# Designing a minibinder for tRNA(adenine(34)) deaminase

The target is tRNA(adenine(34)) deaminase from a Dependentiae bacterium.

Target sequence: MGAQKSDNFFMQQALKEAEKAALKNEVPVGAVVVNESGDILGRSYNQTIKKNSPLGHAEIVAISKAAHALNDWRLDGCTLYVTLEPCALCMQLIIMSRITRVVYGAVSPLFGYSRDKHCIFDLSRMPLVVEKGIEAEAAQTLLKQFFTKKRSQVHGTKKITKSRARKDQKKIVGA

Starting binder: NNEEKEIKRVEKRAEELAKEFMKKIKKKYGEDVEIAGYVVEYDRKKKKFKFLIMLKNGEIVYVEK

Structure prediction before any mutation:
């Protein structure tokens, strides 16, 4: 009878993945997929720039890795931990994969599923348990540090890009 | 009402596109490939569909139209 690991523990694992993304100059989002026994079936970080594709989203890569490990798309009873609120498309994939619970850290005010004004599918009626705010401050800090660094790099290159850096930060924080 | 009719039109169009994309996947990956299903987002402003198509082995294919 082993000790059960907490949501905070698994979100910390996702945050470690997010740090890997930051080191690769990717928006620092991380994700882990965990089965009912507490095993991590898949883990990944955001690779959107590297893959030049939505397939680089941390949650999508983590889901795919978990499914490949089982050779089965069905992730019944699994929980997805992700450091940033998923977008609507990713939430649909999470549900289609039969993941029953999503835990996320930071809110995504521009691109999160809860604020997607362009999607016509009603995700609130989907059979999915969603918990938000686990390790939210750590996730927010990592994102803020990342975008502060990006602003310094842009500002140091061109002084006239200060207003563009503010726009980019507002835009990126939503992602 | 009009919103409900628009949703049904979009859903029907999404199903038609999904069938088209599944045929293309079988041509590309072989007739034996097993498709688990798809998820779709419709951007009403851009009038664009985004698909994630899940294969039964866990591979995910992304397409837009």
């Amino acid at each position: 009878m082993g000790a059960q690991k907490s949501d905070n523990f698994f979100m910390q694992q996702a945050l470690k993945e997010a740090e890997k993304a930051a080191l690769k100059n990717e928006v620092p989002v991380g994700a882990v997929v965990v089965n009912e026994s507490g095993d991590i079936l898949g883990r990944s970080y955001n690779q959107t720039i590297k893959k030049n594709s939505p397939l680089g989203h941390a949650e999508i890569v983590a889901i795919s890795k978990a499914a490949h490990a089982l050779n089965d798309w069905r992730l019944d009873g699994c929980t997805l931990y992700v450091t940033l609120e998923p977008c609507a498309l990713c939430m649909q994939l999470i549900i289609m994969s039969r993941i029953t619970r999503v835990v996320y850290g930071a809110v995504s005010p521009l691109f999160g599923y809860s604020r997607d004004k362009h999607c016509i599918f009603d995700l609130s009626r989907m059979p999915l348990v969603v918990e938000k705010g686990i390790e939210a401050e750590a996730a927010q800090t990592l994102l803020k540090q990342f975008f502060t660094k990006k602003r310094s790099q842009v500002h140091g290159t061109k002084k006239i890009t200060k207003s563009r850096a503010r726009k980019d930060q507002k835009k990126i924080v939503g992602a | 009402n009009n919103e409900e009719k628009e949703i049904k039109r979009v859903e029907k169009r999404a199903e038609e596109l999904a069938k088209e994309f599944m045929k293309k996947i079988k041509k590309k990956y072989g007739e034996d490939v097993e498709i688990a299903g798809y998820v779709v987002e419709y951007d009403r402003k851009k009038k664009k569909f985004k698909f994630l198509i899940m294969l039964k082995n866990g591979e995910i294919v992304y397409v837009e139209k």

Every structure and every effect on binding described here comes from computation, not from measurement.

## p.Ala36Asp and p.Arg44Lys

What do p.Ala36Asp, in the binder's first strand, and p.Arg44Lys, in a loop, do together? They are predicted to diminish binding, so the starting design remains the current lead. Ala36 lies against target Trp73 and Arg44 against target Ile120, but the variant cannot be placed reliably. Aspartate may suit the aromatic ring poorly, though either change could be responsible.

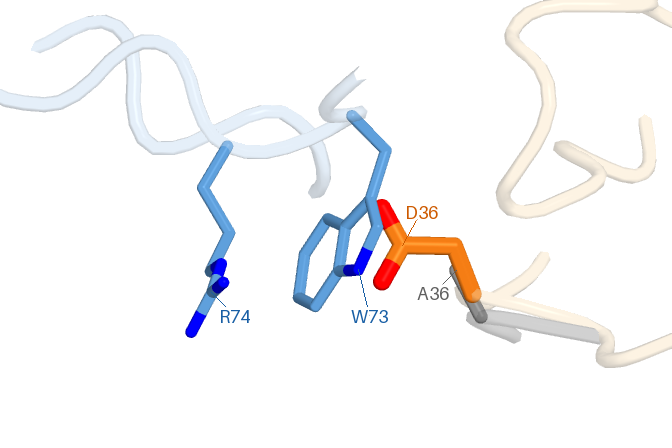
The p.Ala36Asp variant overlaid on the earlier pose near target Trp73 and Arg74, with the old side chain gray, the new one orange and target residues blue. Throughout, dashed lines are the polar contacts of just the one model drawn; the discussion ignores those that don't recur across predictions.

## p.Val10Ala and p.Ile60Thr

How do p.Val10Ala in the helix and p.Ile60Thr in the third strand fare? The pair is predicted to be harmful and is dropped. Binder Val10 touches target Ile120, while binder Ile60 meets target Leu55, Ser64 and Leu93. No dependable pose emerges, perhaps because both changes remove nonpolar surface.

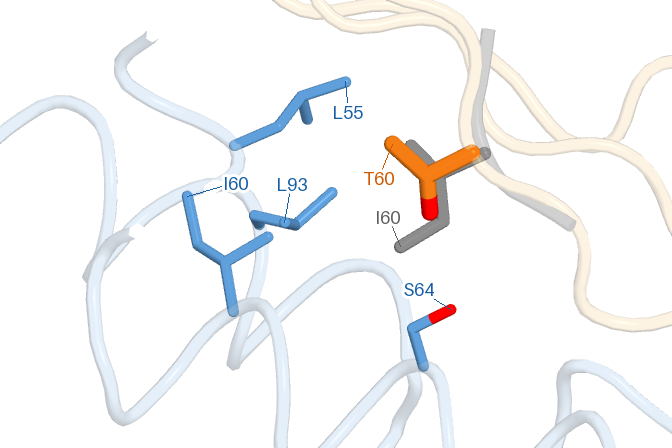
Binder p.Ile60Thr with target Leu55, Ile60, Ser64 and Leu93.

## p.Val40Phe

What follows from p.Val40Phe in the first strand? It is predicted to boost binding greatly and gives the new current lead.

The local contacts do not explain this. Val40 has a backbone hydrogen bond to target Gln92 and touches target Phe121, whereas phenylalanine only grazes target Leu89 and Gln92. Elsewhere, binder Val10 and Glu41 lose target Ile120 and Leu89, respectively. However, binder Glu59 gains a hydrogen bond to target His68, and binder Ile60 reaches target Ile60, so the benefit may be indirect.

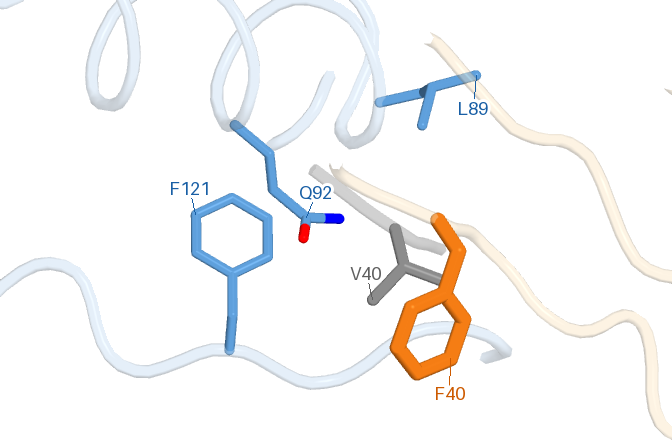
Binder p.Val40Phe with target Leu89, Gln92 and Phe121.

## p.Met54Glu

What is the effect of p.Met54Glu in the second strand? Predicted binding diminishes sharply, and methionine stays. It nestles among target Trp73, Leu93, Met96 and Ser97, whereas the glutamate variant has no trustworthy pose. Burying a charge in this largely hydrophobic patch would probably cost hydration without offering a salt bridge in return.

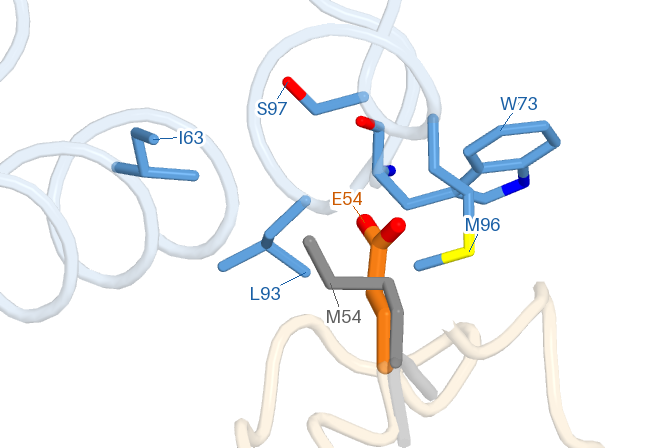
Binder p.Met54Glu overlaid on the earlier pose, among target Ile63, Trp73, Leu93, Met96 and Ser97.

## p.Leu52Tyr and p.Glu59Leu

What about the strand changes p.Leu52Tyr and p.Glu59Leu? They are predicted to be very harmful and are discarded. Binder Leu52 sits against target Ile60, Leu89 and Leu93, and Glu59 bonds to target His68. The variant's placement is uncertain. Tyrosine may crowd the aliphatic patch, and a leucine side chain cannot form hydrogen bonds.

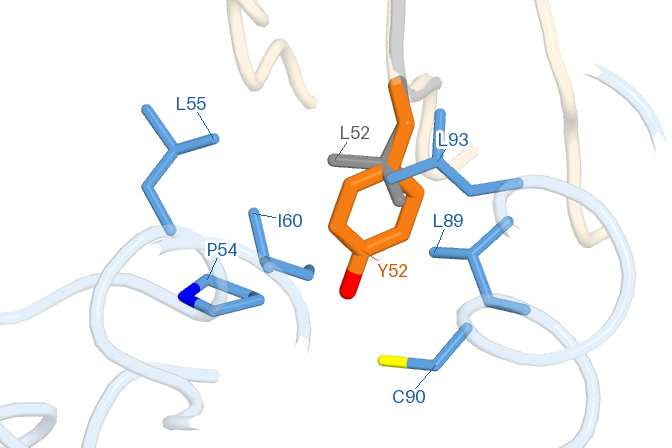
Binder p.Leu52Tyr overlaid on the earlier pose, near target Leu55, Ile60, Leu89 and Leu93.

## p.Phe40Ala and p.Tyr62Asp

How does the binder respond to p.Phe40Ala with p.Tyr62Asp? Predicted binding falls steeply, leaving the current lead unchanged. Phe40 only brushes the target, while Tyr62 covers target Pro54 and Leu55. The variant yields no reliable pose. Putting a charge against those nonpolar residues is one plausible cause, and removing the previously helpful phenylalanine is another.

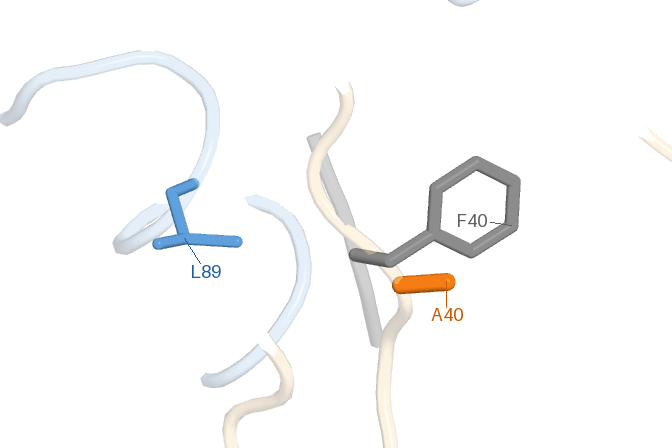
Binder p.Phe40Ala overlaid on the earlier pose, near target Leu89.

## p.Lys50Trp and p.Gly58Leu

What happens when p.Lys50Trp and p.Gly58Leu enlarge two strand residues? The step is predicted to diminish binding severely and is set aside. Binder Lys50 skims target Leu89, and the backbone of Gly58 bonds to target Ser64. So close an approach may leave no room for leucine, but without a credible pose, tryptophan is also suspect.

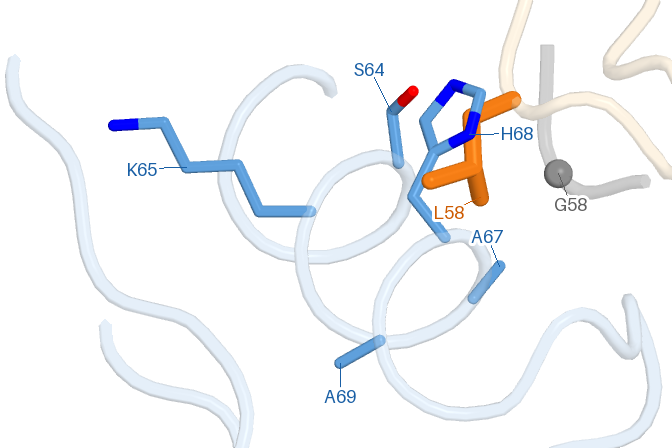
Binder p.Gly58Leu overlaid on the earlier pose, beside target Ser64, Ala67 and His68.

## p.Leu52Val and p.Met54Ile

Where do p.Leu52Val and p.Met54Ile take the second strand? The pair is predicted to be very harmful, and neither is kept. The original residues span the target's patch from Leu89 through Leu93 to Trp73, while the variant cannot be positioned with confidence. Both replacements are hydrophobic but branch next to the backbone, suggesting that reach and shape matter too.

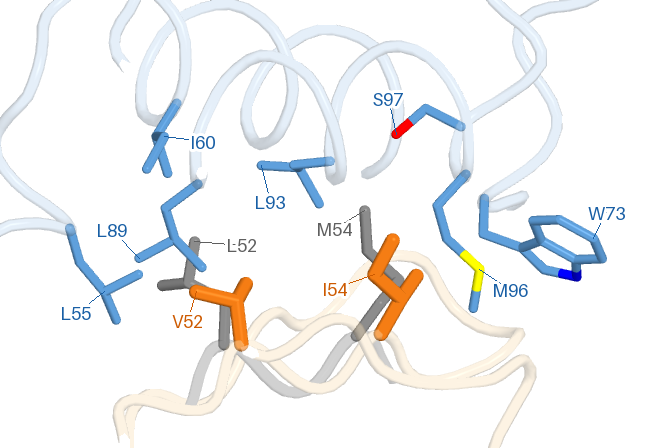
Binder p.Leu52Val and p.Met54Ile with target Ile60, Trp73, Leu89, Leu93 and Met96.

## p.Tyr42Glu

Does p.Tyr42Glu in the first strand alter anything? It is predicted to be harmless, with no clear gain, so the current lead stands. Neither residue touches the target consistently, which probably explains the tolerance. The pose does shift, bringing binder Glu41 against target Leu89.

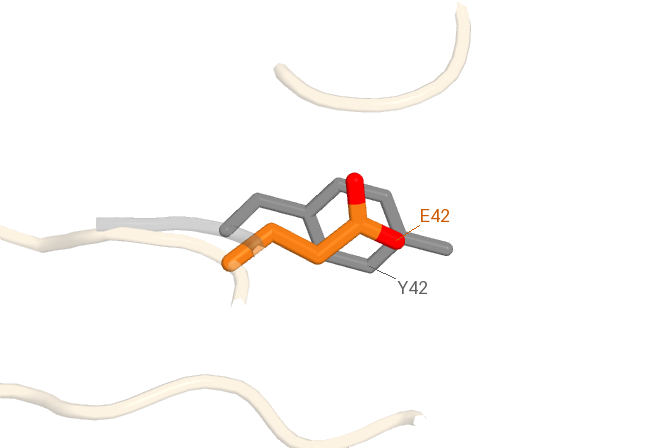
Binder p.Tyr42Glu, with no target residue near enough to be drawn.

## p.Ala36Ser

What does adding a hydroxyl through p.Ala36Ser do? It is predicted to diminish binding greatly, and alanine is retained. Serine still touches target Trp73, but the pose moves and binder Glu59 loses its bond to target His68. As the aspartate variant also hints, this spot may prefer a small nonpolar group.

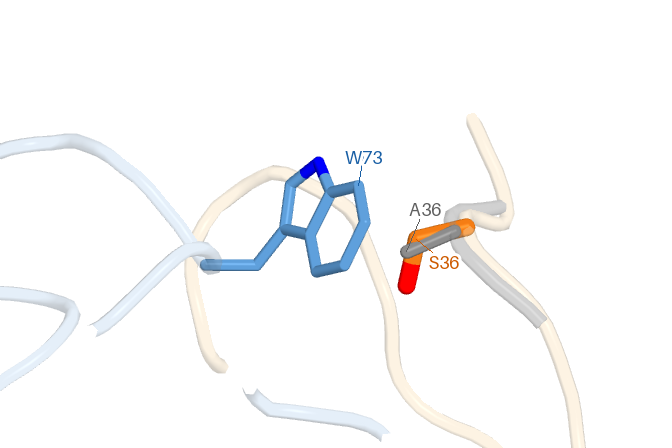
Binder p.Ala36Ser beside target Trp73.

## p.Ile60Met

How does p.Ile60Met compare with the current lead? It is predicted to be harmful and is not adopted. Methionine keeps contact with target Ile60 and Ser64 but exchanges target Leu55 for Leu93. The stiffer, branched isoleucine may fit this surface better, and it generally suits strands.

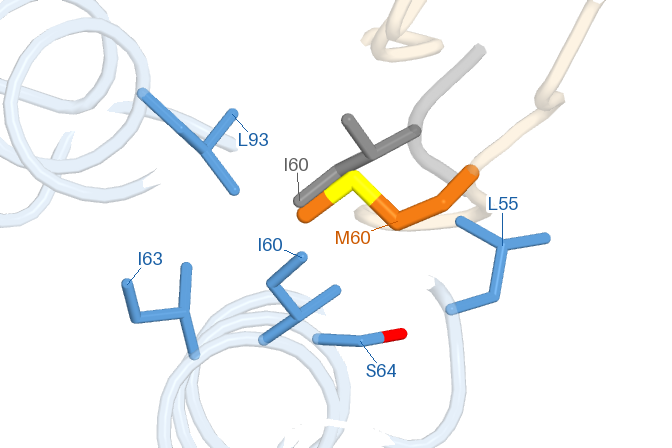
Binder p.Ile60Met among target Leu55, Ile60, Ile63, Ser64 and Leu93.

## p.Lys56Phe

What comes of p.Lys56Phe in the loop after the second strand? Predicted binding drops heavily, so lysine stays. Both residues lie against target Trp73 and share a backbone-to-backbone hydrogen bond with it, leaving no obvious local explanation. The pose shifts, though: binder Glu41 gains target Leu89, while binder Glu59 and Ile60 lose target His68 and Ile60, respectively.

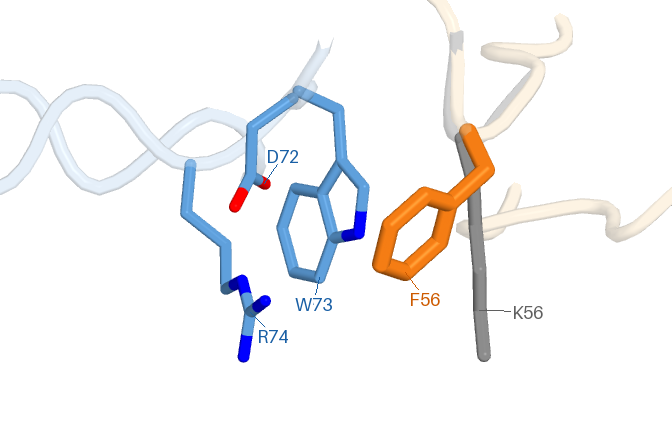
Binder p.Lys56Phe with target Asp72, Trp73 and Arg74.

## p.Lys45Asp and p.Glu59Thr

What do p.Lys45Asp, in a loop, and p.Glu59Thr, in the third strand, bring? Together they are predicted to be helpful, and both enter the current lead.

Lys45 has no consistent partner, but aspartate touches target Lys170. Threonine preserves the hydrogen bond to target His68. Binder Val39 reaches target Ala175, and Glu41 gains target Leu89 and a salt bridge to target Lys171. Reversing a charge may suit the target's lysine-rich tail, although threonine's preference for strands could also contribute.

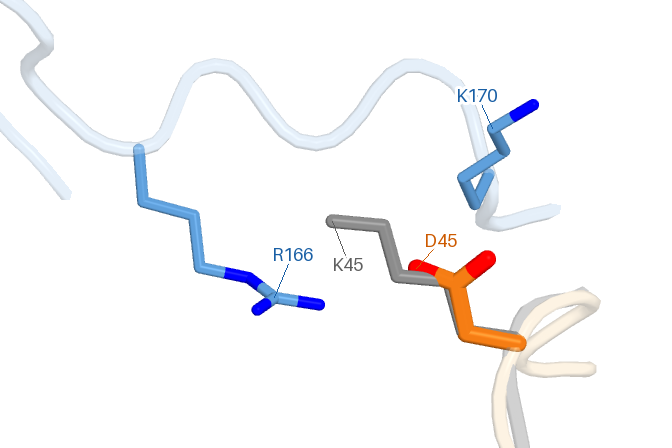
Binder p.Lys45Asp near target Arg166 and Lys170, with the old binder overlaid on the new pose.

## p.Tyr38Ile and p.Phe40Glu

How does the first strand take p.Tyr38Ile and p.Phe40Glu? They are predicted to be very harmful and are dropped. In the current lead, Tyr38 touches target Ala175, while Phe40 meets target Ile172 and Gly174, bonding to the latter's backbone. In the shifted pose, isoleucine only grazes the target and glutamate meets target Lys162. Binder Val10, Val39 and Glu41 also lose tail contacts. The rings may help hold this arrangement together.

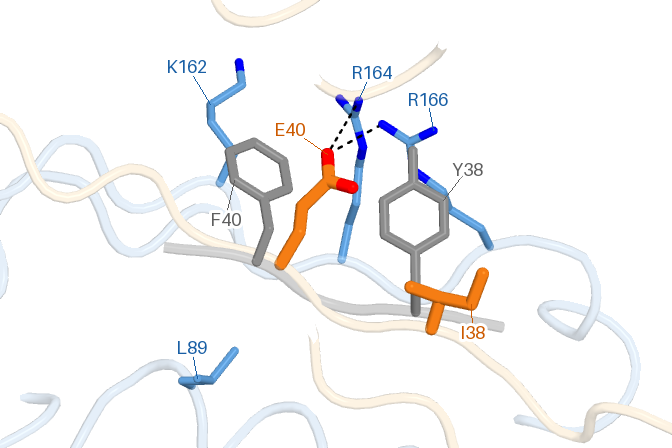
Binder p.Tyr38Ile and p.Phe40Glu near target Leu89, Lys162, Arg164 and Arg166, with the old binder overlaid on the new pose.

## p.Lys56Met and p.Tyr62Arg

What results from pairing p.Lys56Met with p.Tyr62Arg? Binding is predicted to diminish greatly, and the current lead holds. Methionine preserves the links to target Trp73, while arginine keeps target Leu55 but loses Pro54. Binder Asn57 loses its backbone bond to target His68, Met54 leaves target Ser97, and binder Ile60 trades target Leu55 for Leu93. Tyrosine's flat ring may cover the proline better, though this step cannot separate the changes.

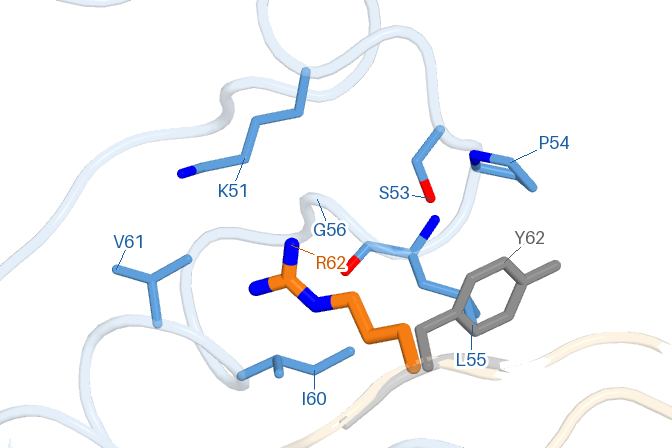
Binder p.Tyr62Arg near target Ser53, Pro54, Leu55 and Ile60.

## p.Lys56Arg and p.Ile60Lys

And p.Lys56Arg with p.Ile60Lys? A large loss of binding is predicted, so both are rejected, and no convincing pose remains. Arginine preserves the charge beside target Trp73, whereas lysine introduces one where isoleucine meets target Leu55, Ile60 and Ser64. The latter seems more disruptive, but the other variants at binder position 56 also fare poorly.

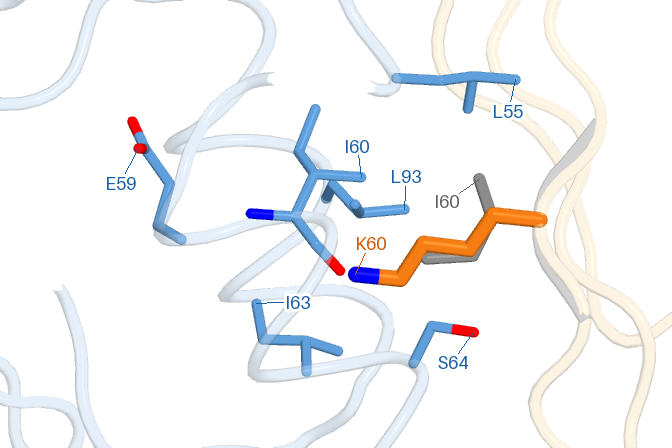
Binder p.Ile60Lys overlaid on the earlier pose, among target Leu55, Glu59, Ile60, Ser64 and Leu93.

## p.Tyr38Val and p.Leu52Ile

How do the strand changes p.Tyr38Val and p.Leu52Ile turn out? They are predicted to be very harmful and go no further. Valine gives up target Ala175 and merely brushes target Met96 and Ile172. Isoleucine retains target Leu89 and Leu93 but misses target Ile60. Binder Val39, Phe40 and Glu41 lose contacts too, suggesting a looser fit along the sheet.

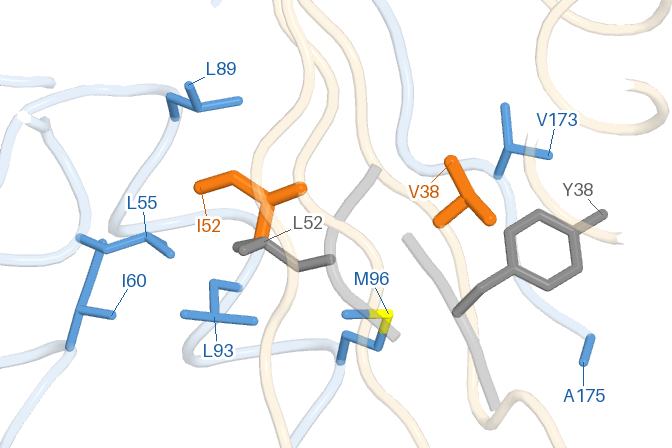
Binder p.Tyr38Val and p.Leu52Ile with target Ile60, Leu89, Leu93, Met96 and Ala175.

## p.Glu41Tyr and p.Leu55Phe

What do two aromatic changes, p.Glu41Tyr and p.Leu55Phe, do in the strands? They are predicted to boost binding and join the current lead.

Glu41 touches target Leu89, Val173 and Lys171, forming a salt bridge with the last. Tyrosine instead lies against target Ala88, Leu89, Asp116 and Cys119, and hydrogen-bonds to Asp116. Binder position 55 only skims target Trp73 before and after. Binder Phe40 gains target Phe121 and a backbone bond to Gln92, and Thr59 adds a backbone bond to target His68. Meanwhile, binder Val10 leaves target Ile172, and Val39 leaves target Leu89 and Ala175. Tyrosine is the likelier contributor, though its effect is not isolated.

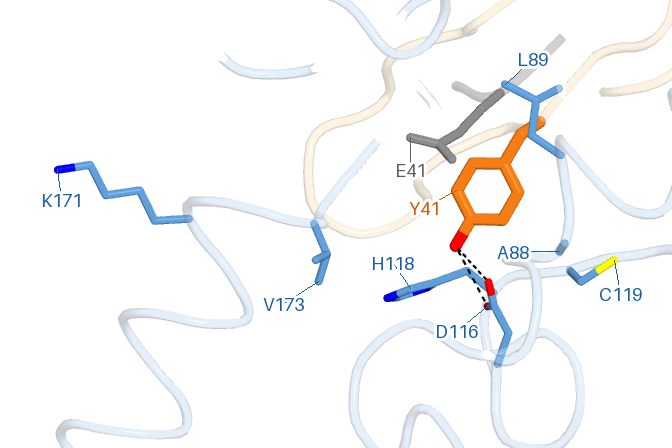
Binder p.Glu41Tyr with target Ala88, Leu89, Asp116, Cys119, Lys171 and Val173.

## What this target wants

The best design carries p.Val40Phe, p.Glu41Tyr, p.Lys45Asp, p.Leu55Phe and p.Glu59Thr. It is predicted to bind far better than the start, with a confidently modelled interface.

Final binder: NNEEKEIKRVEKRAEELAKEFMKKIKKKYGEDVEIAGYVFYYDRDKKKFKFLIMFKNGTIVYVEK

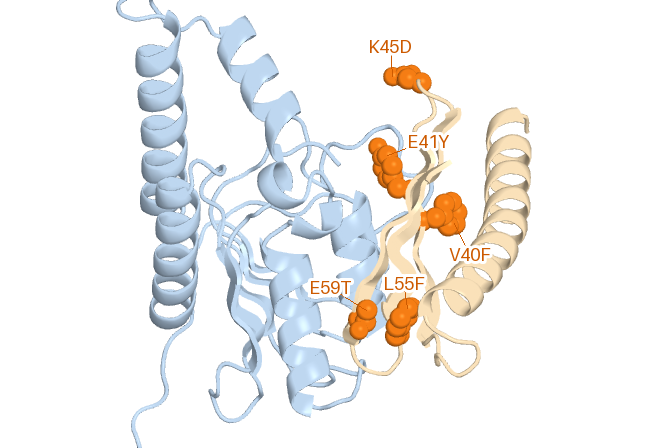
The final complex, with the target pale blue, the binder pale orange and side chains that differ from the start as orange spheres.

The predictions favor a hydrophobic sheet face against target Leu55, Ile60, Trp73, Leu89, Leu93 and Met96. On the binder, that means small, nonpolar Ala36, flexible Met54 and branched Ile60, each supported by a single-change step. Leu52 and aromatic Tyr62 also seem preferred, on evidence from paired changes, while Val39 sits in this face untested.

Around that core, the predictions favor binder Lys56, Asn57, Gly58 and Thr59, whose backbone bonds to target Trp73, Ser64 and His68. On the other side they favor Phe40, now against target Ile120 and Phe121 alongside the binder's helix, and Tyr41, whose hydroxyl suits target Asp116. Binder Asp45 ends up hydrogen-bonded to target His118. Contacts with the target's tail come and go, making them a doubtful foundation.

The predictions argue against polar or charged groups in the hydrophobic face, replacing Lys56 and, less certainly, adding bulk at position 58. Even swaps between nonpolar residues call for caution, since shape appears to matter here as well as hydrophobicity.